Editing an antibody Fv against a proteinase inhibitor from Acorus calamus

The target, an Acorus calamus proteinase inhibitor or possibly one domain of it: MVDCGGKLEWPELVGVKVDVATLIIERENPHVKAAWIPCGRFRFPECCCNRVYLEFSADSTVCKIPRVG

The starting Fv: VH: QVQLVQSGAEVKKPGSSVKVSCKASGYTSSNYYIHWVRQAPGQGLEWMGVIILNVGEPDYNQRFKGRVTITADESTSTAYMELSSLRSEDTAVYYCAREDVLESKMPYWGQGTLVTVSS VL: DIVMTQTPLSLSVTPGQPASISCRSSRSLLNSDGVTYLHWYLQKPGQSPQLLIYKVSNRDIGVPDRFSGSGSGTDFTLKISRVEAEDVGVYYCSQITEYPVTFGQGTKLEIK

Folding the sequences together gives this model.
Amino acid sequence: MVDCGGKLEWPELVGVKVDVATLIIERENPHVKAAWIPCGRFRFPECCCNRVYLEFSADSTVCKIPRVG
Amino acid sequence: QVQLVQSGAEVKKPGSSVKVSCKASGYTSSNYYIHWVRQAPGQGLEWMGVIILNVGEPDYNQRFKGRVTITADESTSTAYMELSSLRSEDTAVYYCAREDVLESKMPYWGQGTLVTVSS
Amino acid sequence: DIVMTQTPLSLSVTPGQPASISCRSSRSLLNSDGVTYLHWYLQKPGQSPQLLIYKVSNRDIGVPDRFSGSGSGTDFTLKISRVEAEDVGVYYCSQITEYPVTFGQGTKLEIK
């Protein structure tokens, strides 16, 4: 994967509700879209500068640091 | 109400391609997965792949690698599945289905599109 | 790939009697988030599949309480406490813990 522009990770969003985290991520890097996935479930292979996986726990809070890719 | 409406039935010759559309309507979050599942006559369900509608990135069942292309147009809330190099065993009803990722369930299914491959 | 195996493949039931369908997976369906992504569908004749049970034991909206799901790990059961004529069709278990999404072979339920 190549170098992507803008903010690339959001460690501060662990524990934040996934819908709120989506708004923050997409505001802070307008080139990405958040993709929601339950924590630990299959993730698509890393490929893209336009995607951030938001992994969430059963209470709908982010469980892992969101990162571009 | 969430609805998935698919394009109409098609009759195709072996070696050609088919492209089935699936339009989602009704209020939903922008974060949802559209799955494609087919069912040959008298047979069970076979998952073909998935796309995350807002991201536009697909993943495929390796069984179909090289023959299936799944795409999306977020502006029209429409997903597409194209199957190439058609064979008679590709005769099936093709379904799209929407996953509600927060509830981790897949309650919304299209009406199905019959694709018949015959010479 | 996670293989899903259903038993029986065919079931003939007198109306009002119970029915039970077994589903076994080749690997545990328990995800690291503590959730088991095992679902049950009914496909009535001529219709699209409809979700009955999600995440092992949760009935989807509008599903009668005579349907119940149970199980863990690799072994799961769908029960119908009193079969009615409208329950005729093919039942599928499915997992989405990992891709590819896989389905059992289906269990055809008929009224005798």

Binder residues are labelled VH or VL, and residues without a chain label are the target's. Numbering runs sequentially along each chain, not by an antibody scheme. All structures and effects on binding here are a computer model's predictions, and none has been measured.

The site follows a strand from K33 to C39 into a loop bearing R41, F42 and F44, with R51, Y53 and F56 on strands nearby. It offers aromatic surfaces, positive charges and exposed backbone. At the start, VH lies along the strand and forms salt bridges to K33 and R41, while VL mainly meets the loop. Each round begins from the best design so far and is judged against it.

1. The edits are VH E57->D and VH P58->T in CDR-H2, and VL Y99->A in CDR-L3. The glutamate rests against C48, the proline grazes F44, and the tyrosine covers F42 and F44. The variant is predicted to bind better, and all three edits carry forward. VH D57 touches F44, forms a salt bridge with R51 and hydrogen-bonds to Y53. VL A99 still meets F42, and VH S104 gains a hydrogen bond to R41. The new polar contacts plausibly help, though no edit is tested alone.

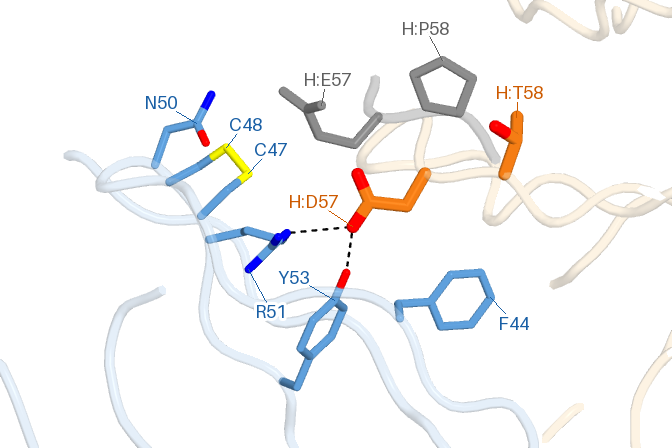
VH E57->D and VH P58->T near F44, C48, R51 and Y53, with old side chains gray, new ones orange and target residues blue. Dashes in these pictures mark polar contacts in a single prediction; a bond that most other predictions lack is treated as absent in the text.

2. VH V55->I enlarges a residue lying on A35. With it come two reversals: VH D57->E, at the contact with F44, R51 and Y53, and VL A99->Y, beside F42. The modelled interface deteriorates, and the edits are dropped. The isoleucine adds R51 and Y53, but the tyrosine only brushes R41, and VH S104 loses its bond there. The glutamate keeps the salt bridge without the Y53 hydrogen bond, suggesting that the shorter acid fits better.

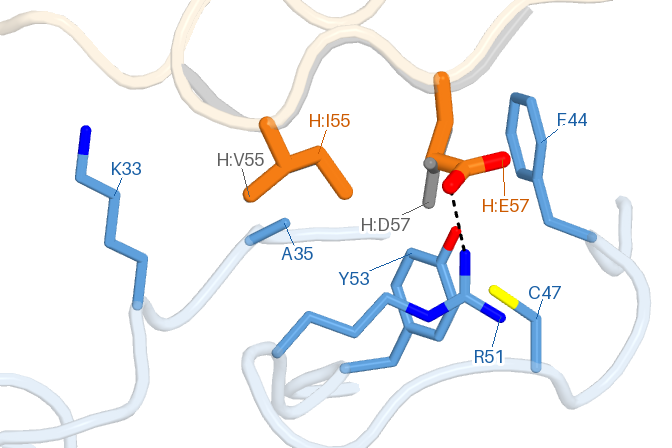
VH D57->E and VH V55->I beside A35, F44, R51 and Y53.

3. This round combines VH N31->H, VH V101->D and VL D33->S. The asparagine touches W36 and bonds to its backbone, the valine sits among W36, P38 and F56, and the aspartate skims P38 and C39. Predicted binding is far worse, so nothing is kept. The histidine bonds to the A34 backbone instead, while VH D101 and VL S33 make only glancing contacts. Placing a charge against a hydrophobic patch is probably costly, although the other edits may contribute.

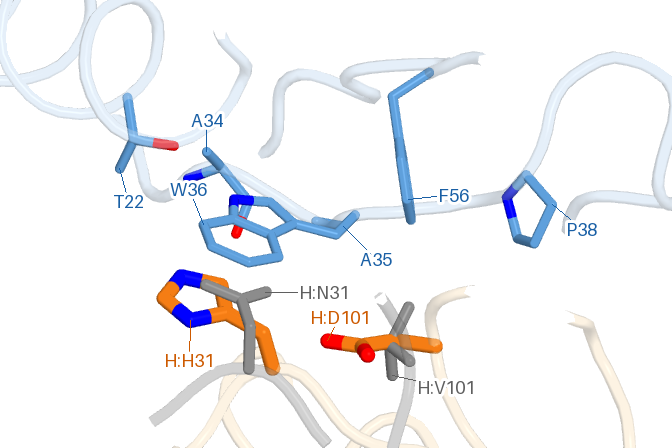
VH N31->H and VH V101->D with A34, W36, P38 and F56.

4. VH D59->V changes a CDR-H2 residue that scarcely reaches F42 and F44. The edit is predicted to improve binding and joins the best design so far. Valine lies against both rings, as VH V50 now does too. A small nonpolar side chain likely suits these phenylalanines better than a carboxylate, which prefers to stay hydrated.

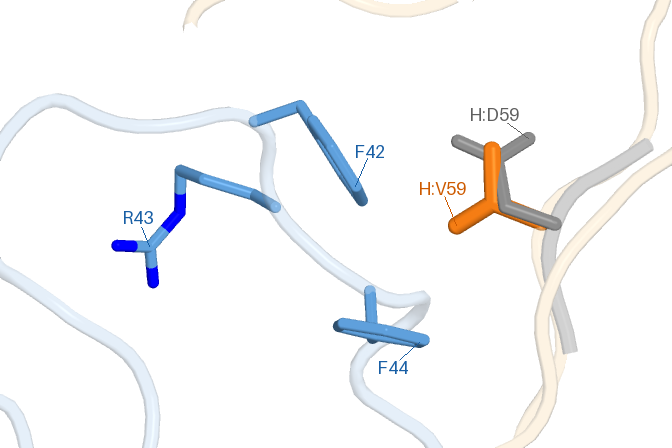
VH D59->V beside F42, R43 and F44.

5. Next come VH N31->Q, at W36; VH Y33->F, where tyrosine bonds to the W36 backbone and touches F44; and VH V101->K, at W36, P38 and F56. This design is expected to be a weaker binder and is set aside. Glutamine and lysine both gain bonds to the strand's backbone, and phenylalanine meets P38, F42 and F44. Losing the tyrosine's hydrogen bond and bringing charge to the W36 patch may outweigh those gains.

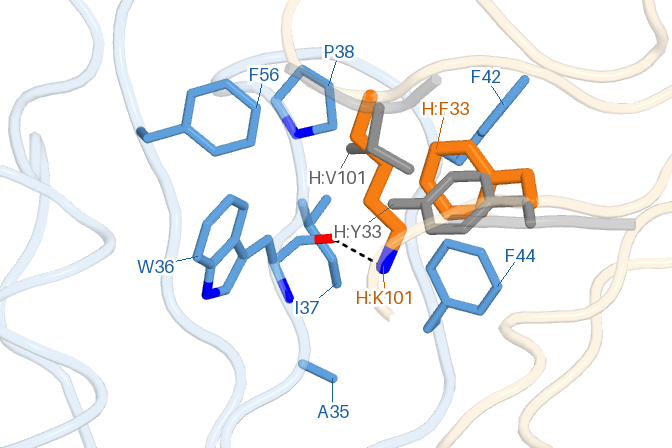
VH Y33->F and VH V101->K among W36, P38, F42, F44 and F56.

6. VH Y33->D replaces the tyrosine at W36 and F44, VH L102->Y a leucine against W36 and F56, and VH S104->L the serine bonded to R41. By the model, the variant is far less likely to bind, and it is discarded. It cannot be placed reliably on the target, so its contacts are unknown. Removing hydrogen-bonding hydroxyls is one possible cause.

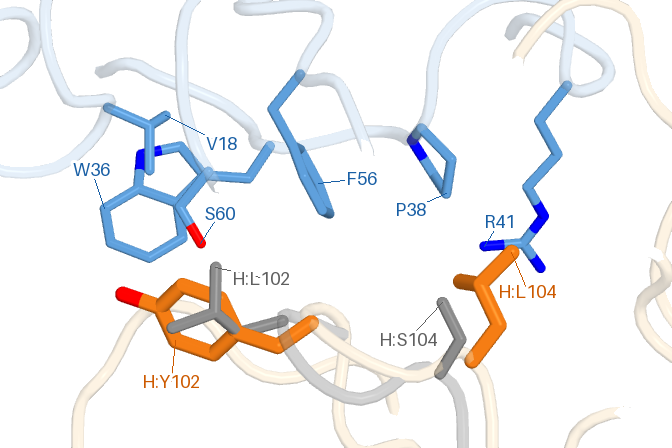
VH L102->Y and VH S104->L with W36, R41 and F56.

7. The edits are VH I52->P, VH V59->S and VL N31->D. The isoleucine contacts A35 and F44, the valine contacts F42 and F44, and the asparagine touches G40 and bonds to the C39 backbone. Together they are predicted to impair binding severely, and none is retained. Again no dependable binding arrangement emerges. Proline may distort CDR-H2 and serine offers little nonpolar surface, but both explanations are conjecture.

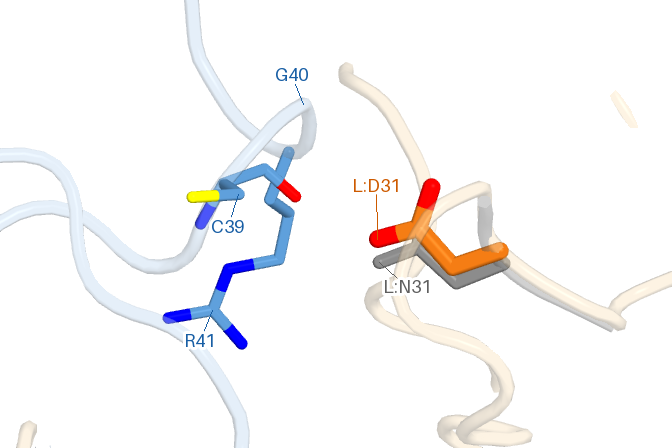
VL N31->D beside C39, G40 and R41.

8. VH N31->Y puts a ring where the CDR-H1 asparagine leans on W36. Predicted binding is about the same, so asparagine stays. Tyrosine also rests on W36 and finds no new partner, which may be why its extra surface brings nothing.

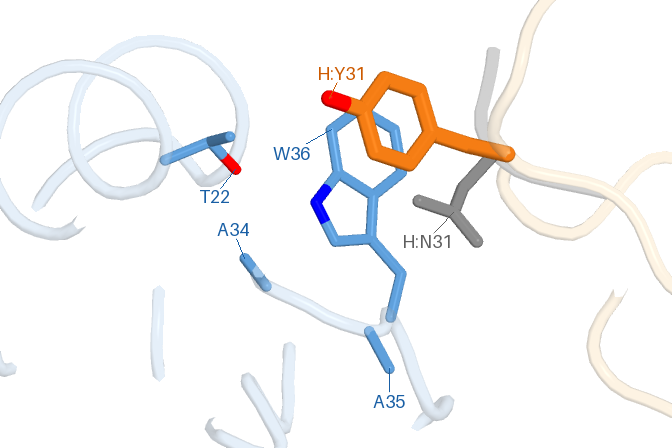
VH N31->Y near T22, A34, A35 and W36.

9. VH N31->S shortens the residue on W36, and VH V55->I enlarges the one on K33, A35 and R51. VL I96->N alters a residue that holds R41 through both side chain and backbone. The variant is predicted to bind worse and is dropped. VH I55 adds Y53, but the serine hardly reaches W36. VL N96 retains only the backbone bond, and VH S104 releases R41, so a looser hold on that arginine may be responsible.

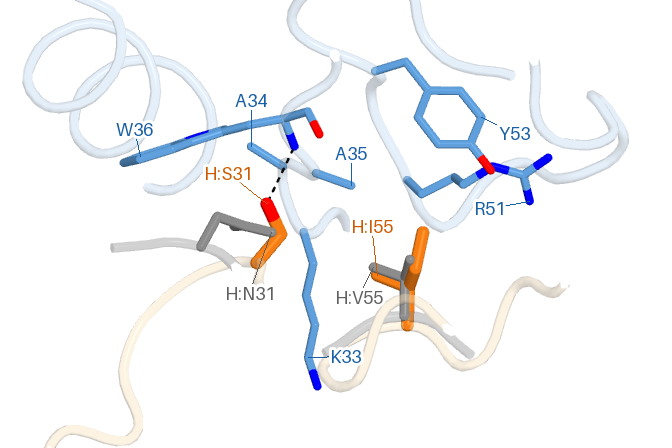
VH V55->I and VH N31->S with K33, A35, W36, R51 and Y53.

10. VH I52->L, at A35 and F44, and VH L102->I, at W36 and F56, accompany VL Y37->W, at R41. The modelled interface deteriorates, leaving the best design so far unchanged. Both VH residues keep their partners, and tryptophan adds P38 and G40, but the bond from VH S104 to R41 disappears. The larger ring may disturb the arginine's surroundings, though altered branching could also matter.

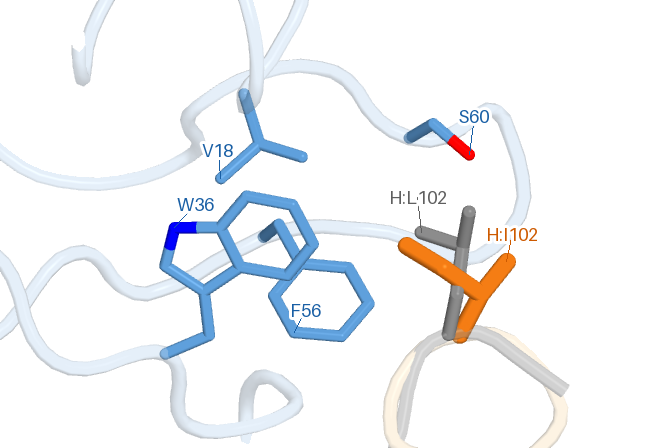
VH L102->I beside V18, W36, F56 and S60.

11. VH Y33->W enlarges the ring at W36 and F44, while VH D57->L replaces the acid that touches F44 and bonds to R51 and Y53. The result is expected to be a weaker binder and is not kept. Tryptophan preserves the W36 backbone bond and spreads over I37, P38, R41, F42 and F44. Leucine keeps the acid's neighbours but cannot make its polar bonds, a loss the added surface may not repay.

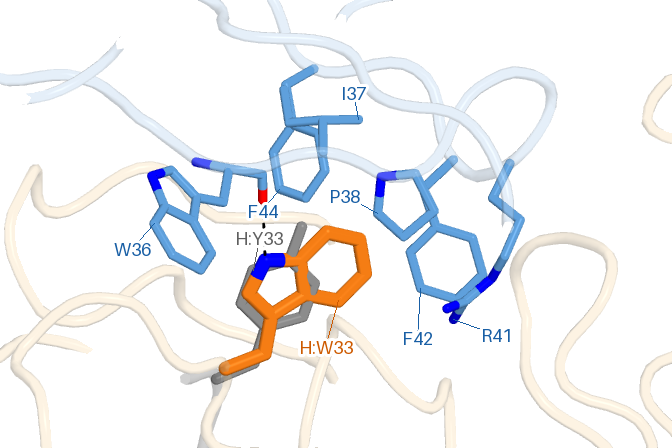
VH Y33->W among W36, I37, P38, R41, F42 and F44.

12. VH D57->L, at F44, R51 and Y53, is now paired with VL V101->I, where valine just brushes F42. The pair is predicted to impair binding, and both are dropped. Isoleucine makes fuller contact with F42, but leucine again lacks the polar bonds, and its CDR-H2 neighbours lose contacts with A34, A35 and R51. Together with round 11, this suggests that the aspartate matters, without isolating it.

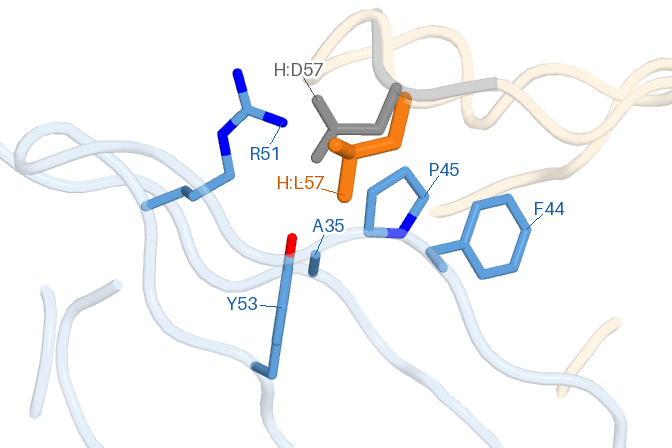
VH D57->L near F44, R51 and Y53.

13. VH S30->H changes a residue with no stable contact, VH E99->D shortens the acid paired with R41, and VH V101->F enlarges the valine on W36, P38 and F56. The modelled interface deteriorates sharply, and the variant is discarded. Histidine reaches W36, but aspartate loses the salt bridge, probably because it is too short. Phenylalanine gives up P38 and may crowd VH L102, which leaves F56.

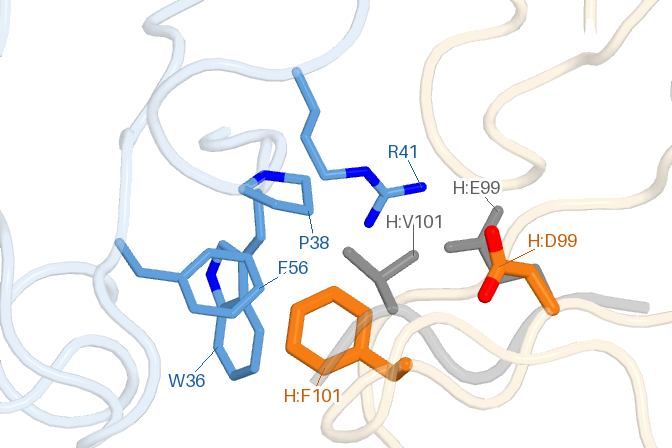
VH V101->F and VH E99->D with W36, P38, R41 and F56.

14. VL N31->I replaces the CDR-L1 asparagine that touches G40 and bonds to the C39 backbone. VL T97->L changes a CDR-L3 residue whose backbone bonds to that of F42. This design is predicted to bind better and becomes the best design so far. Leucine keeps the backbone bond and adds contact with R41. Isoleucine stays on G40 without the C39 bond, while VL D33 gains a bond to the A58 backbone. Nonpolar cover for the loop may help, but the credit cannot be divided.

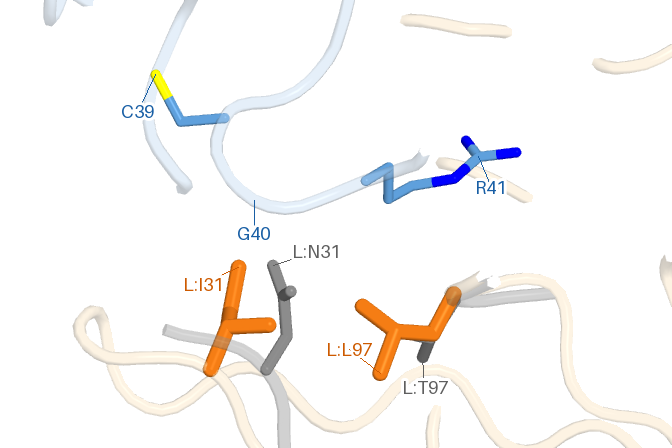
VL T97->L and VL N31->I beside C39, G40 and R41.

15. VH V50->I and VH V59->Y enlarge the valines facing F42 and F44. The model makes this variant less likely to bind, so the valines remain. Both new residues touch the rings, and tyrosine reaches P45, but VH Y33 loses F44 and VH S104 loses its R41 bond. The added bulk may displace neighbours in an already snug region.

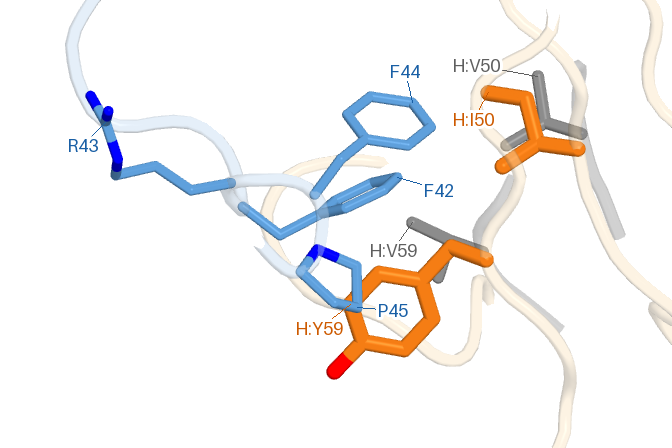
VH V59->Y and VH V50->I near F42, F44 and P45.

16. VH V59->D returns the valine on F42 and F44 to its starting identity. The edit is predicted to impair binding and is dropped. Aspartate touches F44 but not F42, and VH Y33 also loses F44. This mirrors round 4 and supports the inference that the position favors a compact hydrophobic residue.

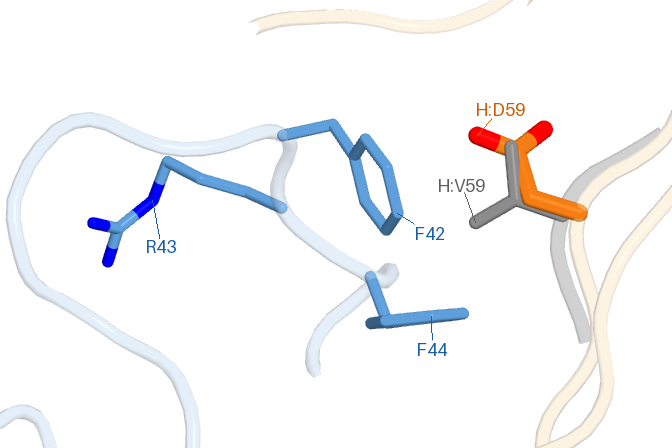
VH V59->D beside F42, R43 and F44.

17. The edits are VH Y33->I, VH D57->K and VH T58->W. The tyrosine engages W36 and F44, the aspartate meets F44, R51 and Y53, and the threonine skims F44 and P45. The variant is expected to be a much weaker binder and is set aside. Its placement is too uncertain to assign contacts. Lysine could repel R51, and isoleucine cannot supply the tyrosine's hydrogen bond.

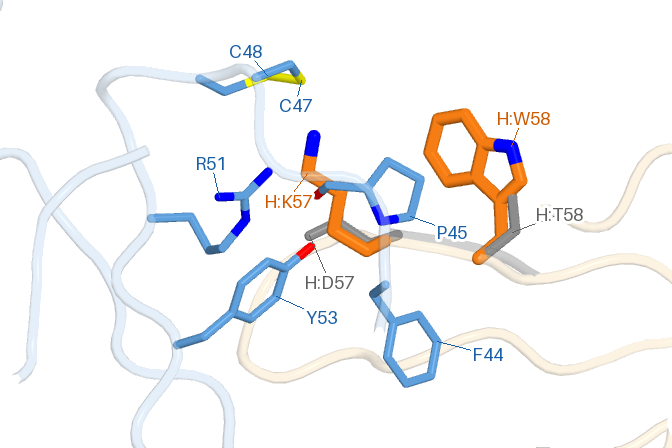
VH D57->K and VH T58->W, overlaid on the earlier design's pose, near F44, P45, R51 and Y53.

18. VL D33->E lengthens the acid bonded to the A58 backbone. Predicted binding is essentially unchanged, and aspartate stays. Glutamate keeps that bond and also touches and hydrogen-bonds to S57. The cost of ordering a longer side chain may offset the gain.

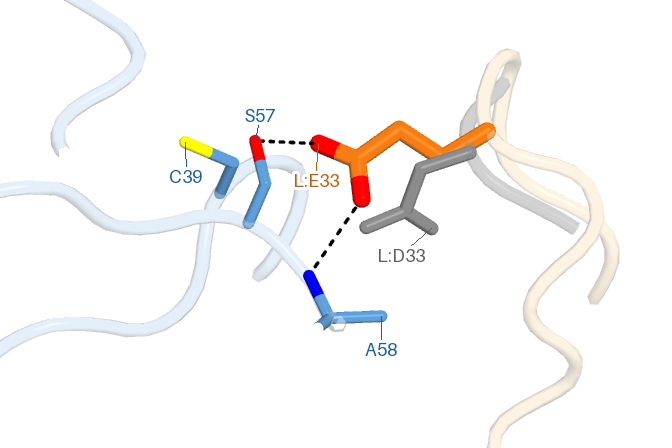
VL D33->E near C39, S57 and A58.

The best design overall comes from round 14 and is predicted to bind far better than the start, with a confidently modelled interface. It carries VH E57->D, VH P58->T, VH D59->V, VL N31->I, VL T97->L and VL Y99->A.

Its sequence: VH: QVQLVQSGAEVKKPGSSVKVSCKASGYTSSNYYIHWVRQAPGQGLEWMGVIILNVGDTVYNQRFKGRVTITADESTSTAYMELSSLRSEDTAVYYCAREDVLESKMPYWGQGTLVTVSS VL: DIVMTQTPLSLSVTPGQPASISCRSSRSLLISDGVTYLHWYLQKPGQSPQLLIYKVSNRDIGVPDRFSGSGSGTDFTLKISRVEAEDVGVYYCSQILEAPVTFGQGTKLEIK

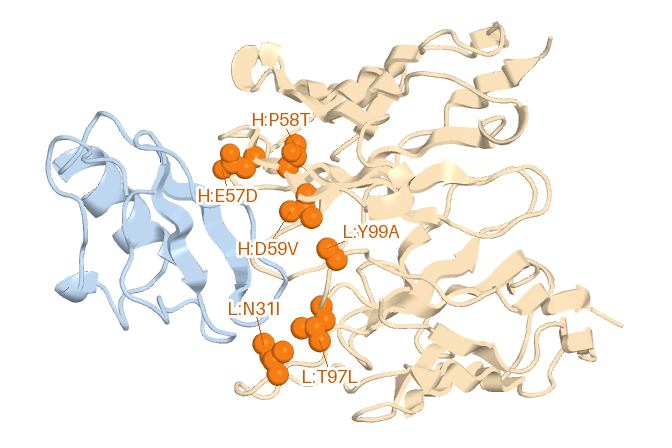
The final complex, with the target pale blue, the binder pale orange and side chains that differ from the start as orange spheres.

The predictions favor compact hydrophobic side chains against this target's aromatic patches. The clearest case is valine at VH 59, which covers F42 and F44 alongside VH V50, with VH I52 also on F44. VH V101 and VH L102 play a similar part at W36 and F56.

They also favor polar groups of suitable reach, although this evidence comes from combined edits: aspartate at VH 57 for R51 and Y53, glutamate at VH 99 and serine at VH 104 for R41, and tyrosine at VH 33 for the W36 backbone. Around G40 and R41, the favored design supplies largely nonpolar cover from VL I31, VL Y37, VL I96 and VL L97. The single edits at VH 31 and VL 33 make little predicted difference.

The predictions argue against charge at VH 59 or VH 101, against removing or resizing the acids facing R41 and R51, and against extra bulk that unsettles the bond from VH S104 to R41. Touching more of the target often fails to improve predicted binding when an existing polar bond is lost in exchange.